The target is a DUF4242 domain-containing protein from Pseudomonadota; the name marks a family of unknown function. The binder is a 63-residue minibinder. Each round below tries one or more changes on the baseline, the best design so far.

Target sequence: MNNYIVTHTFKSKEAKEAFAKAGEGISEEEQIQSMTGENAACQMSWETPGDSLTMFCYWKAKSPDDVNTMLADYNEFFEPHQFELTNEPIKFTA
Starting binder: QKRKPLTKEEVLDAARYYLRVMEGRPDLSPEELEKIEEIAEKKKIATHFEAFKIAREVAREAQ

Structure prediction before any mutation:
């Protein structure tokens, strides 16, 4: 398993809004389950406020392709994802 | 935690929204409408995400 910081860029403001609409009513537990698999698991996610078109995620995954596979149903909202391979994170606060 | 399913009309509205926003289409075709209604009667559709996936799949089949 490698560590990736993944930058998701929405295709448009409309795509960002549709993505938010898609998530209405999905529980945190269901969201975690859908983002956790043998080959890739999302560890943390940051949405951005306002008109920003970016979203950031920390993934543990075997490859970028495994992340794209986990996100197959979501990829339509985004430009191709940008992957940065990283070392293990250092957490400075609880 | 149990979630109240979307009504058939809510599913159709979500499908129209998805096609308009993501694919630039003004409405469902009669064939697409019938297929989505059939799916909504047989399956619990609890979220807009599920409705959007159904809309995408049905639109692709109808092409």
């Amino acid at each position: 398993m490698n560590n990736y910081i993944v930058t998701h860029t929405f295709k448009s403001k409309e795509a960002k809004e549709a993505f938010a609409k898609a998530g209405e009513g999905i529980s945190e537990e269901e969201q975690i389950q859908s983002m956790t698999g043998e080959n890739a698991a999302c560890q943390m996610s940051w949405e951005t406020p306002g008109d920003s078109l970016t979203m950031f995620c920390y993934w543990k995954a075997k490859s970028p392709d495994d992340v794209n596979t986990m996100l197959a149903d979501y990829n339509e909202f985004f430009e191709p994802h940008q992957f940065e391979l990283t070392n293990e994170p250092i957490k400075f606060t609880a | 935690q149990k979630r109240k399913p979307l009504t058939k009309e809510e599913v159709l509205d979500a499908a129209r929204y998805y096609l308009r926003v993501m694919e630039g289409r003004p409405d469902l075709s009669p064939e697409e409408l019938e297929k989505i209604e059939e799916i909504a009667e047989k399956k619990k559709i609890a979220t807009h995400f599920e409705a959007f996936k159904i809309a995408r799949e049905v639109a692709r089949e109808a092409q």

Everything said here about structure or outcome is a model's prediction; nothing has been measured in a laboratory.

The starting binder lies across target helices and a nearby loop, using its own helices 1 and 3 plus some loop residues. The target surface is mixed. A22, I26, Y74 and F77 offer nonpolar or aromatic area, while E14, E30, D73 and E76 supply negative charge and K21 a positive one.

The binder answers in kind. On helix 3, F49 sits against target A22, I26, D73 and Y74, and its backbone hydrogen-bonds with that of A22. F52 covers K21 and A22, and H48 rests on K21. K53 and R56 form salt bridges with the acidic residues. From helix 1, Y17, Y18, V21 and M22 reach the target helices. In the binder's loops, R3 pairs with E30 and T47 touches I26.

## Round 1: R3F + Y17N + F49M

If R3F, Y17N and F49M are made together, binding to the target is predicted to be poorer. The baseline stays. Before the changes, R3 pairs with target E30 and rests on G25, Y17 covers A18, and F49 sits among A22, I26, D73 and Y74. The model settles on no reliable placement for the replacements. One likely factor is that R3F removes a positive charge facing E30, but the three changes can't be separated.

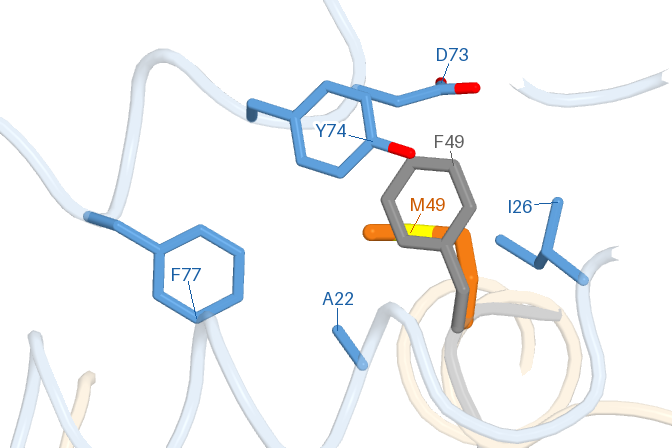
Close-up of F49M, with the old side chain gray, the new one orange, and target residues A22, I26, D73, Y74 and F77 blue. Throughout, dashed lines are the polar contacts of just the one model drawn; the text follows the consensus of the predictions, so the two can differ.

## Round 2: T47Y

Regarding the target, the T47Y variant is predicted to be as good a binder as the baseline, which is kept. T47, in the loop before helix 3, touches target I26. Y47 touches both G25 and I26 and adds a hydrogen bond to E30, while H48 also reaches A22. The larger, aromatic side chain finds more to touch, yet the forecast doesn't move, so these extra contacts seem to add little.

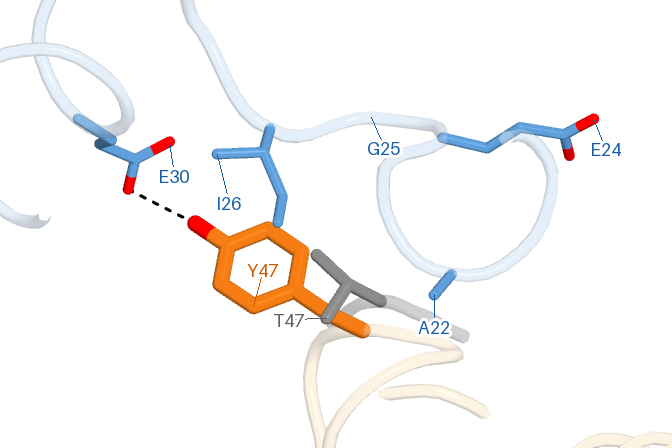
Close-up of T47Y beside target residues A22, E24, G25, I26 and E30.

## Round 3: R3S + F49V + R56D

Following R3S, F49V and R56D, this binder is expected to bind the target less tightly. The baseline stays. R3 and R56 begin in salt bridges, R3 with target E30 and R56 with D73 and E76, while F49 covers the nonpolar patch around A22. None of the new side chains gets a dependable position. R56D probably hurts, since it puts a negative charge where the target is already negative, though the loss belongs to the set.

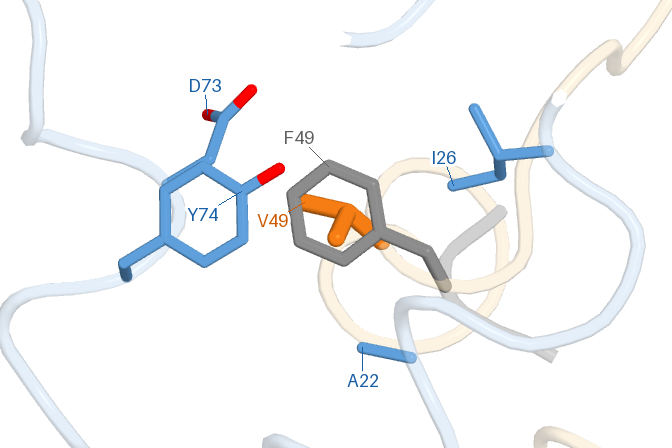
Close-up of F49V beside target residues A22, I26, D73 and Y74.

## Round 4: R3H

The predicted outcome of R3H for engagement of the target is no change, and the baseline is kept. R3 rests on target G25 and pairs with E30; H3 keeps the G25 contact but loses the salt bridge. Elsewhere, F52 picks up A18. The E30 salt bridge therefore looks dispensable in this setting, perhaps because the rest of the interface carries most of the binding.

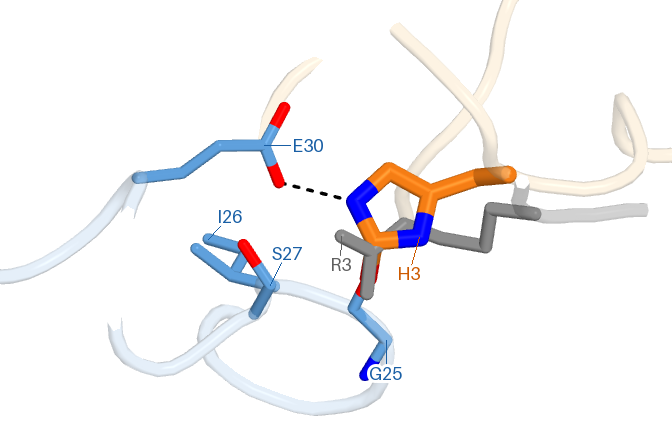
Close-up of R3H beside target residues G25, I26, S27 and E30.

## Round 5: H48N

If H48N is made, binding to the target is predicted to be better, and N48 joins the baseline. H48, on helix 3, only rests against target K21. N48 touches K21 and A22, and its side chain hydrogen-bonds to the backbone of K21. That small polar group gaining a partner is a plausible reason for the improvement. It comes despite binder E23 now sitting near target E76, two like charges.

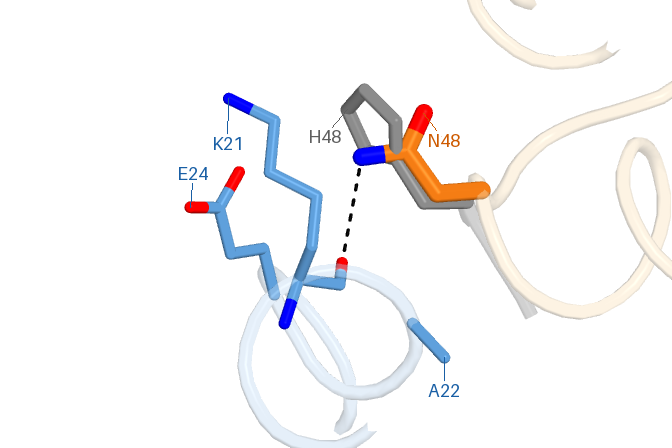
Close-up of H48N beside target residues K21, A22 and E24.

## Round 6: V21T + N48P

Regarding the target, the V21T + N48P variant is predicted to be a worse binder than the baseline, which stays. V21 touches target E14; T21 makes only marginal contact with E14 and A18. P48 still touches K21, and now E24, but proline can't replace asparagine's side-chain hydrogen bond to the K21 backbone. That loss may matter. F49's backbone hydrogen bond with A22 and R56's salt bridge with D73 also disappear, while M22 and F52 gain A18. The pair doesn't show which change is at fault.

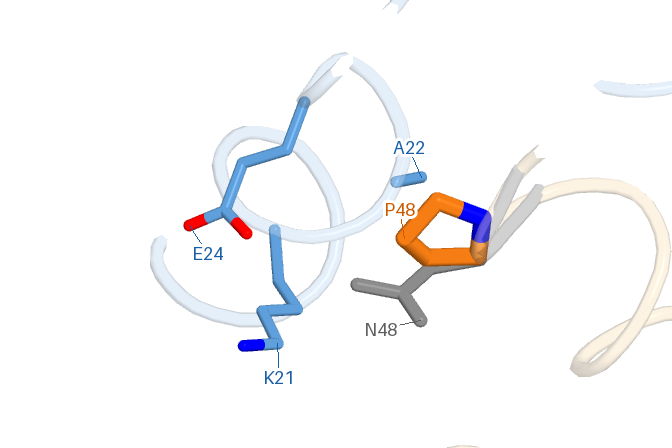
Close-up of N48P beside target residues K21, A22 and E24.

## Round 7: N48D + F52Y

Following N48D and F52Y, this binder is expected to bind the target less tightly, so the baseline stays. N48's hydrogen bond to the K21 backbone gives way to a salt bridge between D48 and K21. F52 covers K21 and A22, whereas Y52 touches A18, A22 and F77 and hydrogen-bonds to the backbone of A18. On paper these look like fair trades. But T47 loses I26 and F49 loses its backbone hydrogen bond with A22, which may offset the gains.

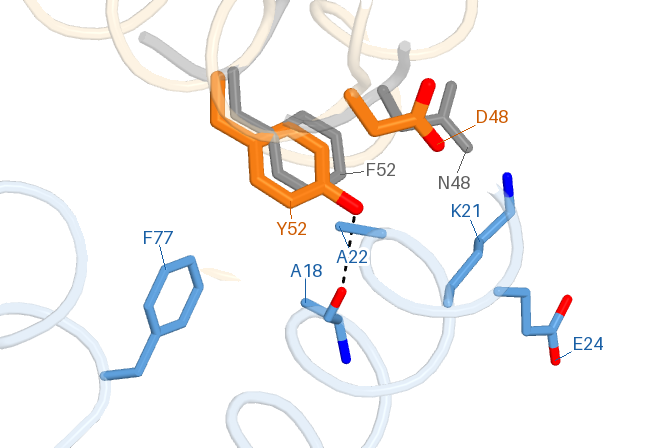
Close-up of F52Y and N48D beside target residues A18, K21, A22, E24 and F77.

## Round 8: F52L

The predicted outcome of F52L for engagement of the target is a large loss, and the baseline stays. F52 lies in the middle of helix 3's contact face, against target K21 and A22. L52 has no pose the model trusts. Since this change stands alone, the loss is its own. Leucine is nonpolar too, so greasiness alone isn't enough here; the missing aromatic ring may be part of the reason.

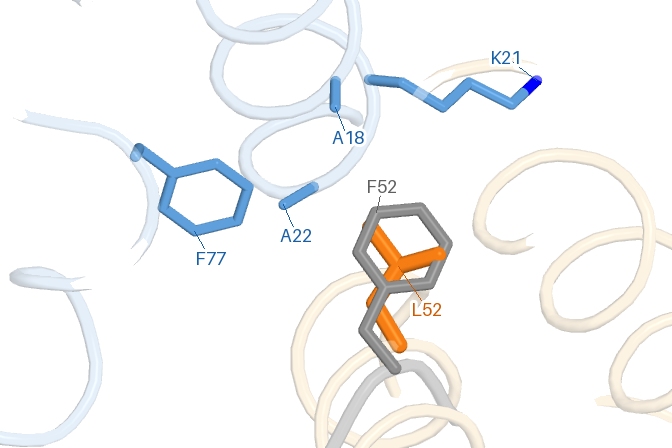
Close-up of F52L beside target residues A18, K21, A22 and F77.

## Round 9: Y18F

If Y18F is made, binding to the target is predicted to be comparable, and the baseline is kept. On helix 1, Y18 hydrogen-bonds to target E76. F18 lacks the hydroxyl and so loses that bond, but its ring rests against E76 instead. The hydrogen bond appears to be worth little on its own, since the ring remains and the forecast holds.

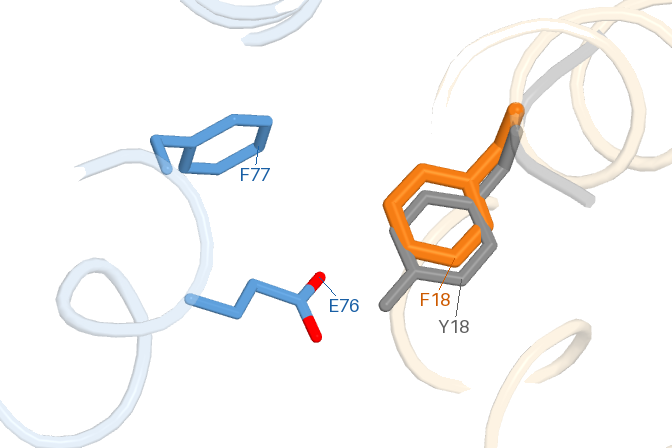
Close-up of Y18F beside target residues E76 and F77.

## Round 10: K2A

Regarding the target, the K2A variant is predicted to be as good a binder as the baseline, which is kept. K2 sits in the binder's leading loop and has no lasting contact with the target; neither does A2. Removing a charge that engages nothing would be expected to cost little.

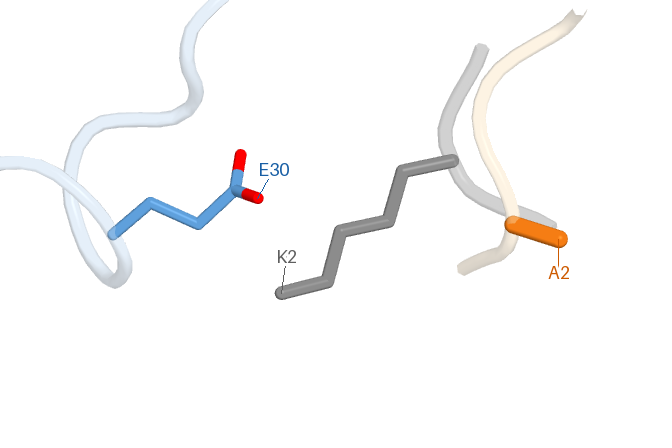
Close-up of K2A beside target residue E30.

## Round 11: F52A

Following F52A, this binder is expected to bind the target less tightly, and the baseline stays. F52 covers target K21 and A22; A52 reaches nothing consistently, probably because it is too small. Nearby, Y18 trades its E76 hydrogen bond for contact with F77, M22 adds A18, and F49 adds F19 but loses D73 and its backbone hydrogen bond with A22. These shifts don't make up for the loss.

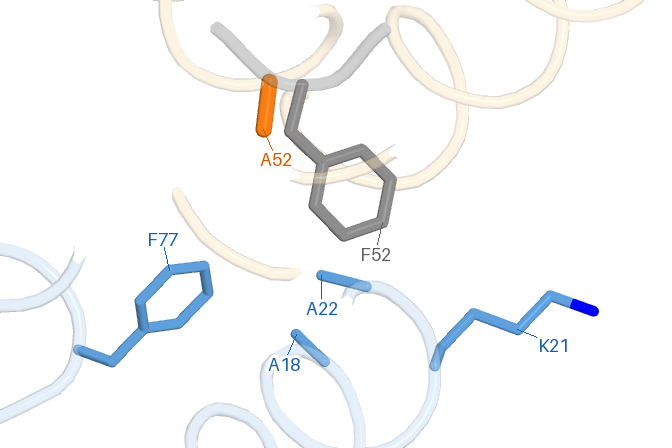
Close-up of F52A beside target residues A18, K21, A22 and F77.

## Round 12: Y17W + K53Y

The predicted outcome of Y17W and K53Y for engagement of the target is a large loss, so the baseline stays. Y17 touches target A18 and K21, and K53 forms a salt bridge with D73. Neither W17 nor Y53 is placed with confidence. K53Y gives up a positive charge facing an acidic residue, a likely contributor, but W17's share is unknown.

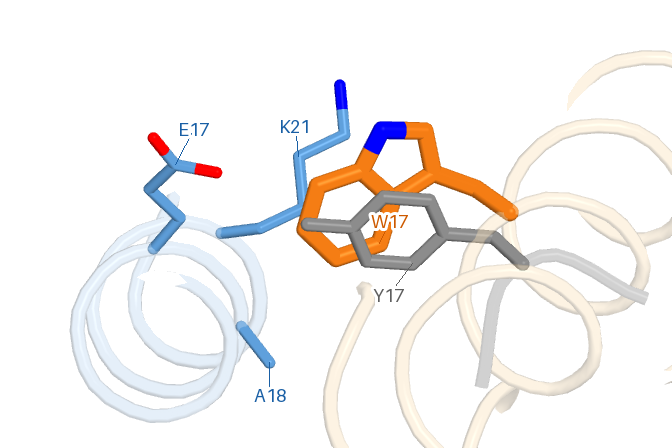
Close-up of Y17W beside target residues E17, A18 and K21.

## Round 13: Y17N + M22H + R56Q

If Y17N, M22H and R56Q are made together, binding to the target is predicted to be far poorer. The baseline stays. Y17 covers target A18 and K21, M22 touches A15 and F77, and R56 pairs with D73 while resting on E76. The model can't place any of the three replacements firmly. Together they swap nonpolar or aromatic area and a charge for smaller or more polar groups, which probably suits this surface less well.

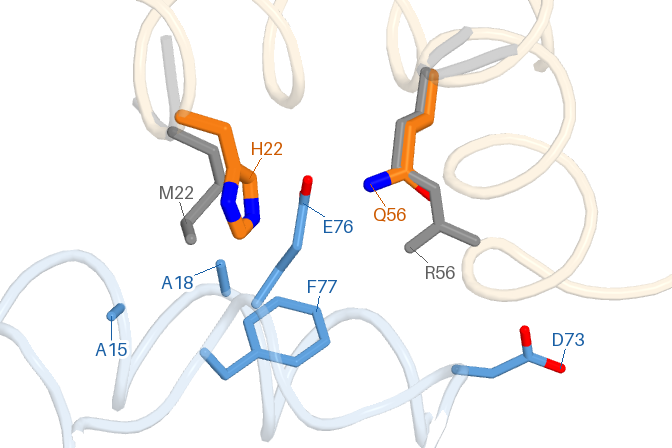
Close-up of M22H and R56Q, laid onto the earlier design's pose, beside target residues A15, A18, D73, E76 and F77.

## Round 14: Y17F + F49L

Regarding the target, the Y17F + F49L variant is predicted to be a better binder than the baseline, and both changes are carried forward. F17 keeps A18 and K21 and adds target E17. L49 keeps A22 and Y74 and gains F77, but loses D73 and the backbone hydrogen bond with A22. M22 and F52 both reach A18, and F52 also reaches F77. R56 loses its contacts with D73 and E76, so the gain may come from broader nonpolar contact. The two changes share the credit.

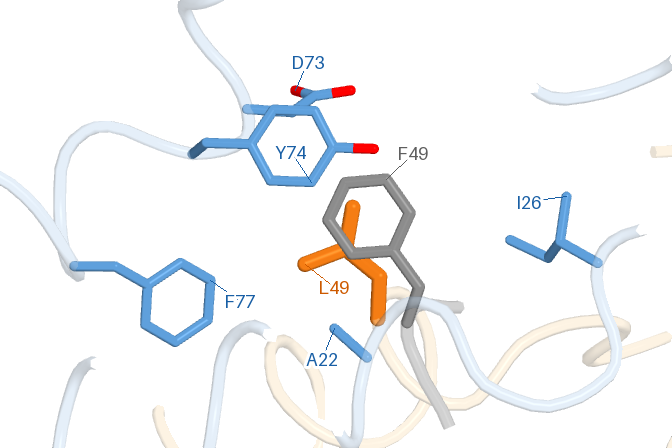
Close-up of F49L beside target residues A22, I26, D73, Y74 and F77.

## Round 15: P5Y + L49F

Following P5Y and L49F, this binder is expected to bind the target less tightly, so the baseline keeps L49. Neither P5 nor Y5 has a steady target contact. F49 regains D73 and the backbone hydrogen bond with A22 while keeping A22, Y74 and F77; F52 loses F77. The contacts at position 49 look richer, so they don't explain the result, and P5Y can't be ruled out as a cause.

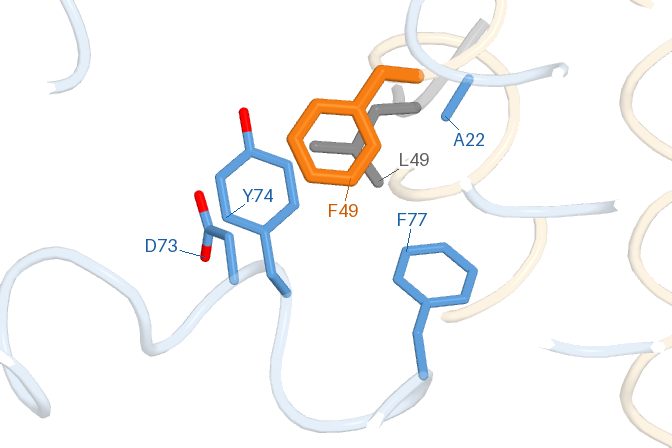
Close-up of L49F beside target residues A22, D73, Y74 and F77.

## Round 16: F52L + R56Q

The predicted outcome of F52L and R56Q for engagement of the target is a large loss, and the baseline stays. F52 now spans target A18, K21, A22 and F77, and R56 pairs with E76. Neither L52 nor Q56 gets a trustworthy position. Glutamine has no charge to offer E76, which may add to the harm, but F52L alone was already predicted to be very costly.

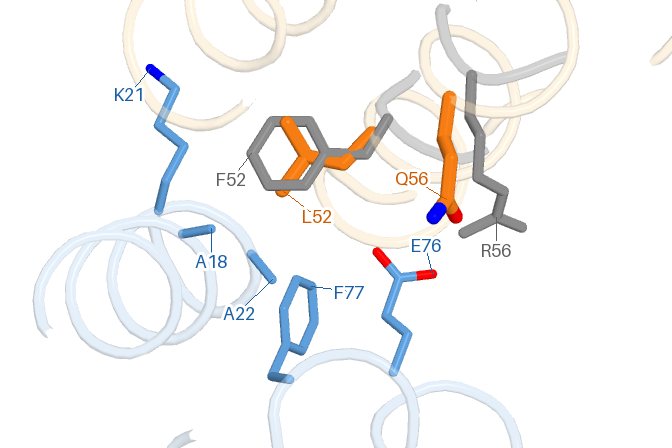
Close-up of F52L and R56Q beside target residues A18, K21, A22, E76 and F77.

## Round 17: V21L

If V21L is made, binding to the target is predicted to be far poorer, and the baseline stays. V21, on helix 1, touches target E14. L21 keeps that contact and adds E17, so the contacts give no explanation. The extra nonpolar bulk may simply sit badly beside two acidic residues.

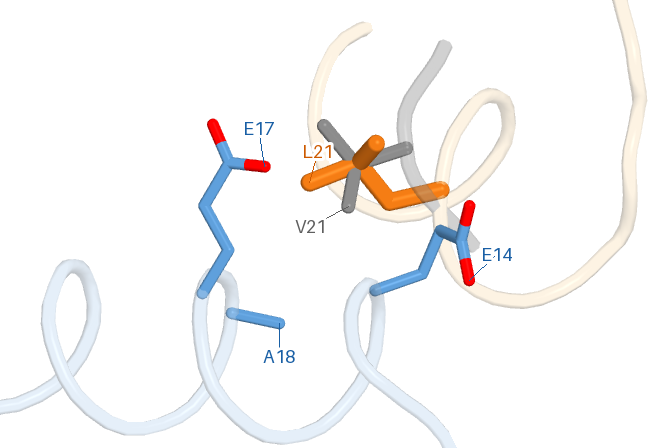
Close-up of V21L beside target residues E14, E17 and A18.

## Round 18: V21T + P26A + F52M

Regarding the target, the V21T + P26A + F52M variant is predicted to be a far better binder than the baseline, and all three changes are carried forward. T21 still touches E14, and position 26 has no steady target contact before or after. M52 keeps A18, K21 and A22 but gives up F77. Elsewhere, binder D13 forms a salt bridge with K21, L49 regains its backbone hydrogen bond with A22 while losing F77, and R56 rests on E76. The added charge pairing may help, but the credit can't be divided among the three.

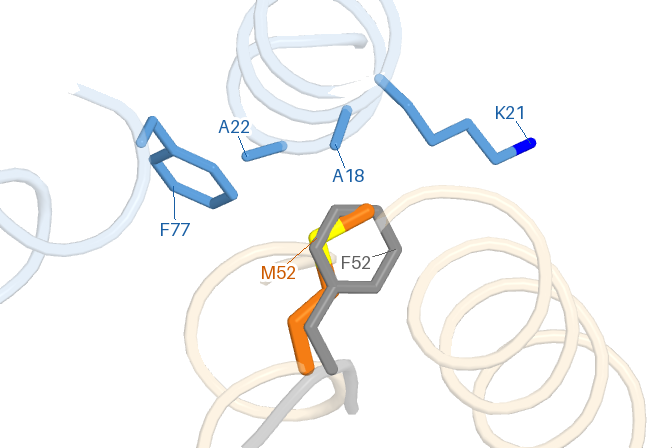
Close-up of F52M beside target residues A18, K21, A22 and F77.

## What this target wants from a binder

The best design overall is the one from round 18, predicted to bind far better than the start. It carries Y17F, V21T, P26A, H48N, F49L and F52M.

Final binder: QKRKPLTKEEVLDAARFYLRTMEGRADLSPEELEKIEEIAEKKKIATNLEAMKIAREVAREAQ

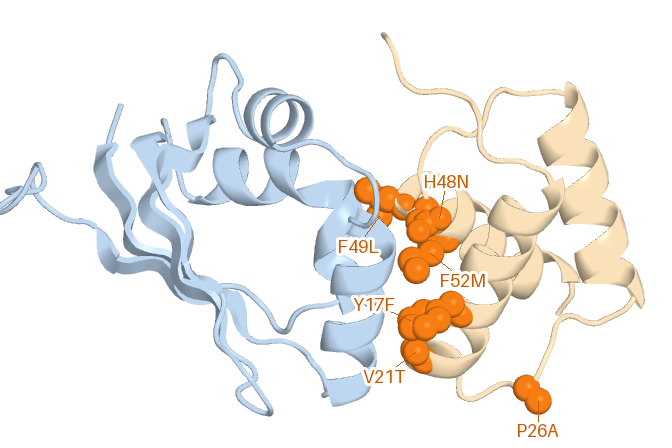
The whole final complex, target pale blue and binder pale orange, with the side chains that differ from the start as orange spheres.

The predictions favor a binder whose helix 3 carries the center of the interface. Position 52 needs a side chain that covers A18, K21 and A22. Phenylalanine serves, and methionine appears in the best design, though only alongside other changes. Leucine and alanine are each predicted to hurt on their own. Position 49 favors a nonpolar residue against A22 and Y74; leucine has the edge over phenylalanine, but never in isolation. At 48, asparagine beats histidine by itself, while proline and aspartate appear only in losing combinations.

Around that center, the acidic residues D73 and E76 make positive charge at 53 and 56 a sensible choice. Every set that removes it is predicted to lose, though always with other changes present. On helix 1, an aromatic residue at 17 and methionine at 22 fit the contacts, but tryptophan at 17 appears in a heavy loss. At 21, avoid leucine; threonine has mixed results, both times in company.

Some positions are forgiving. Histidine at 3, tyrosine at 47, phenylalanine at 18 and alanine at 2 are all predicted to leave binding about where it was. The broader lesson is that counting contacts isn't enough: V21L gains one and is still predicted to do far worse.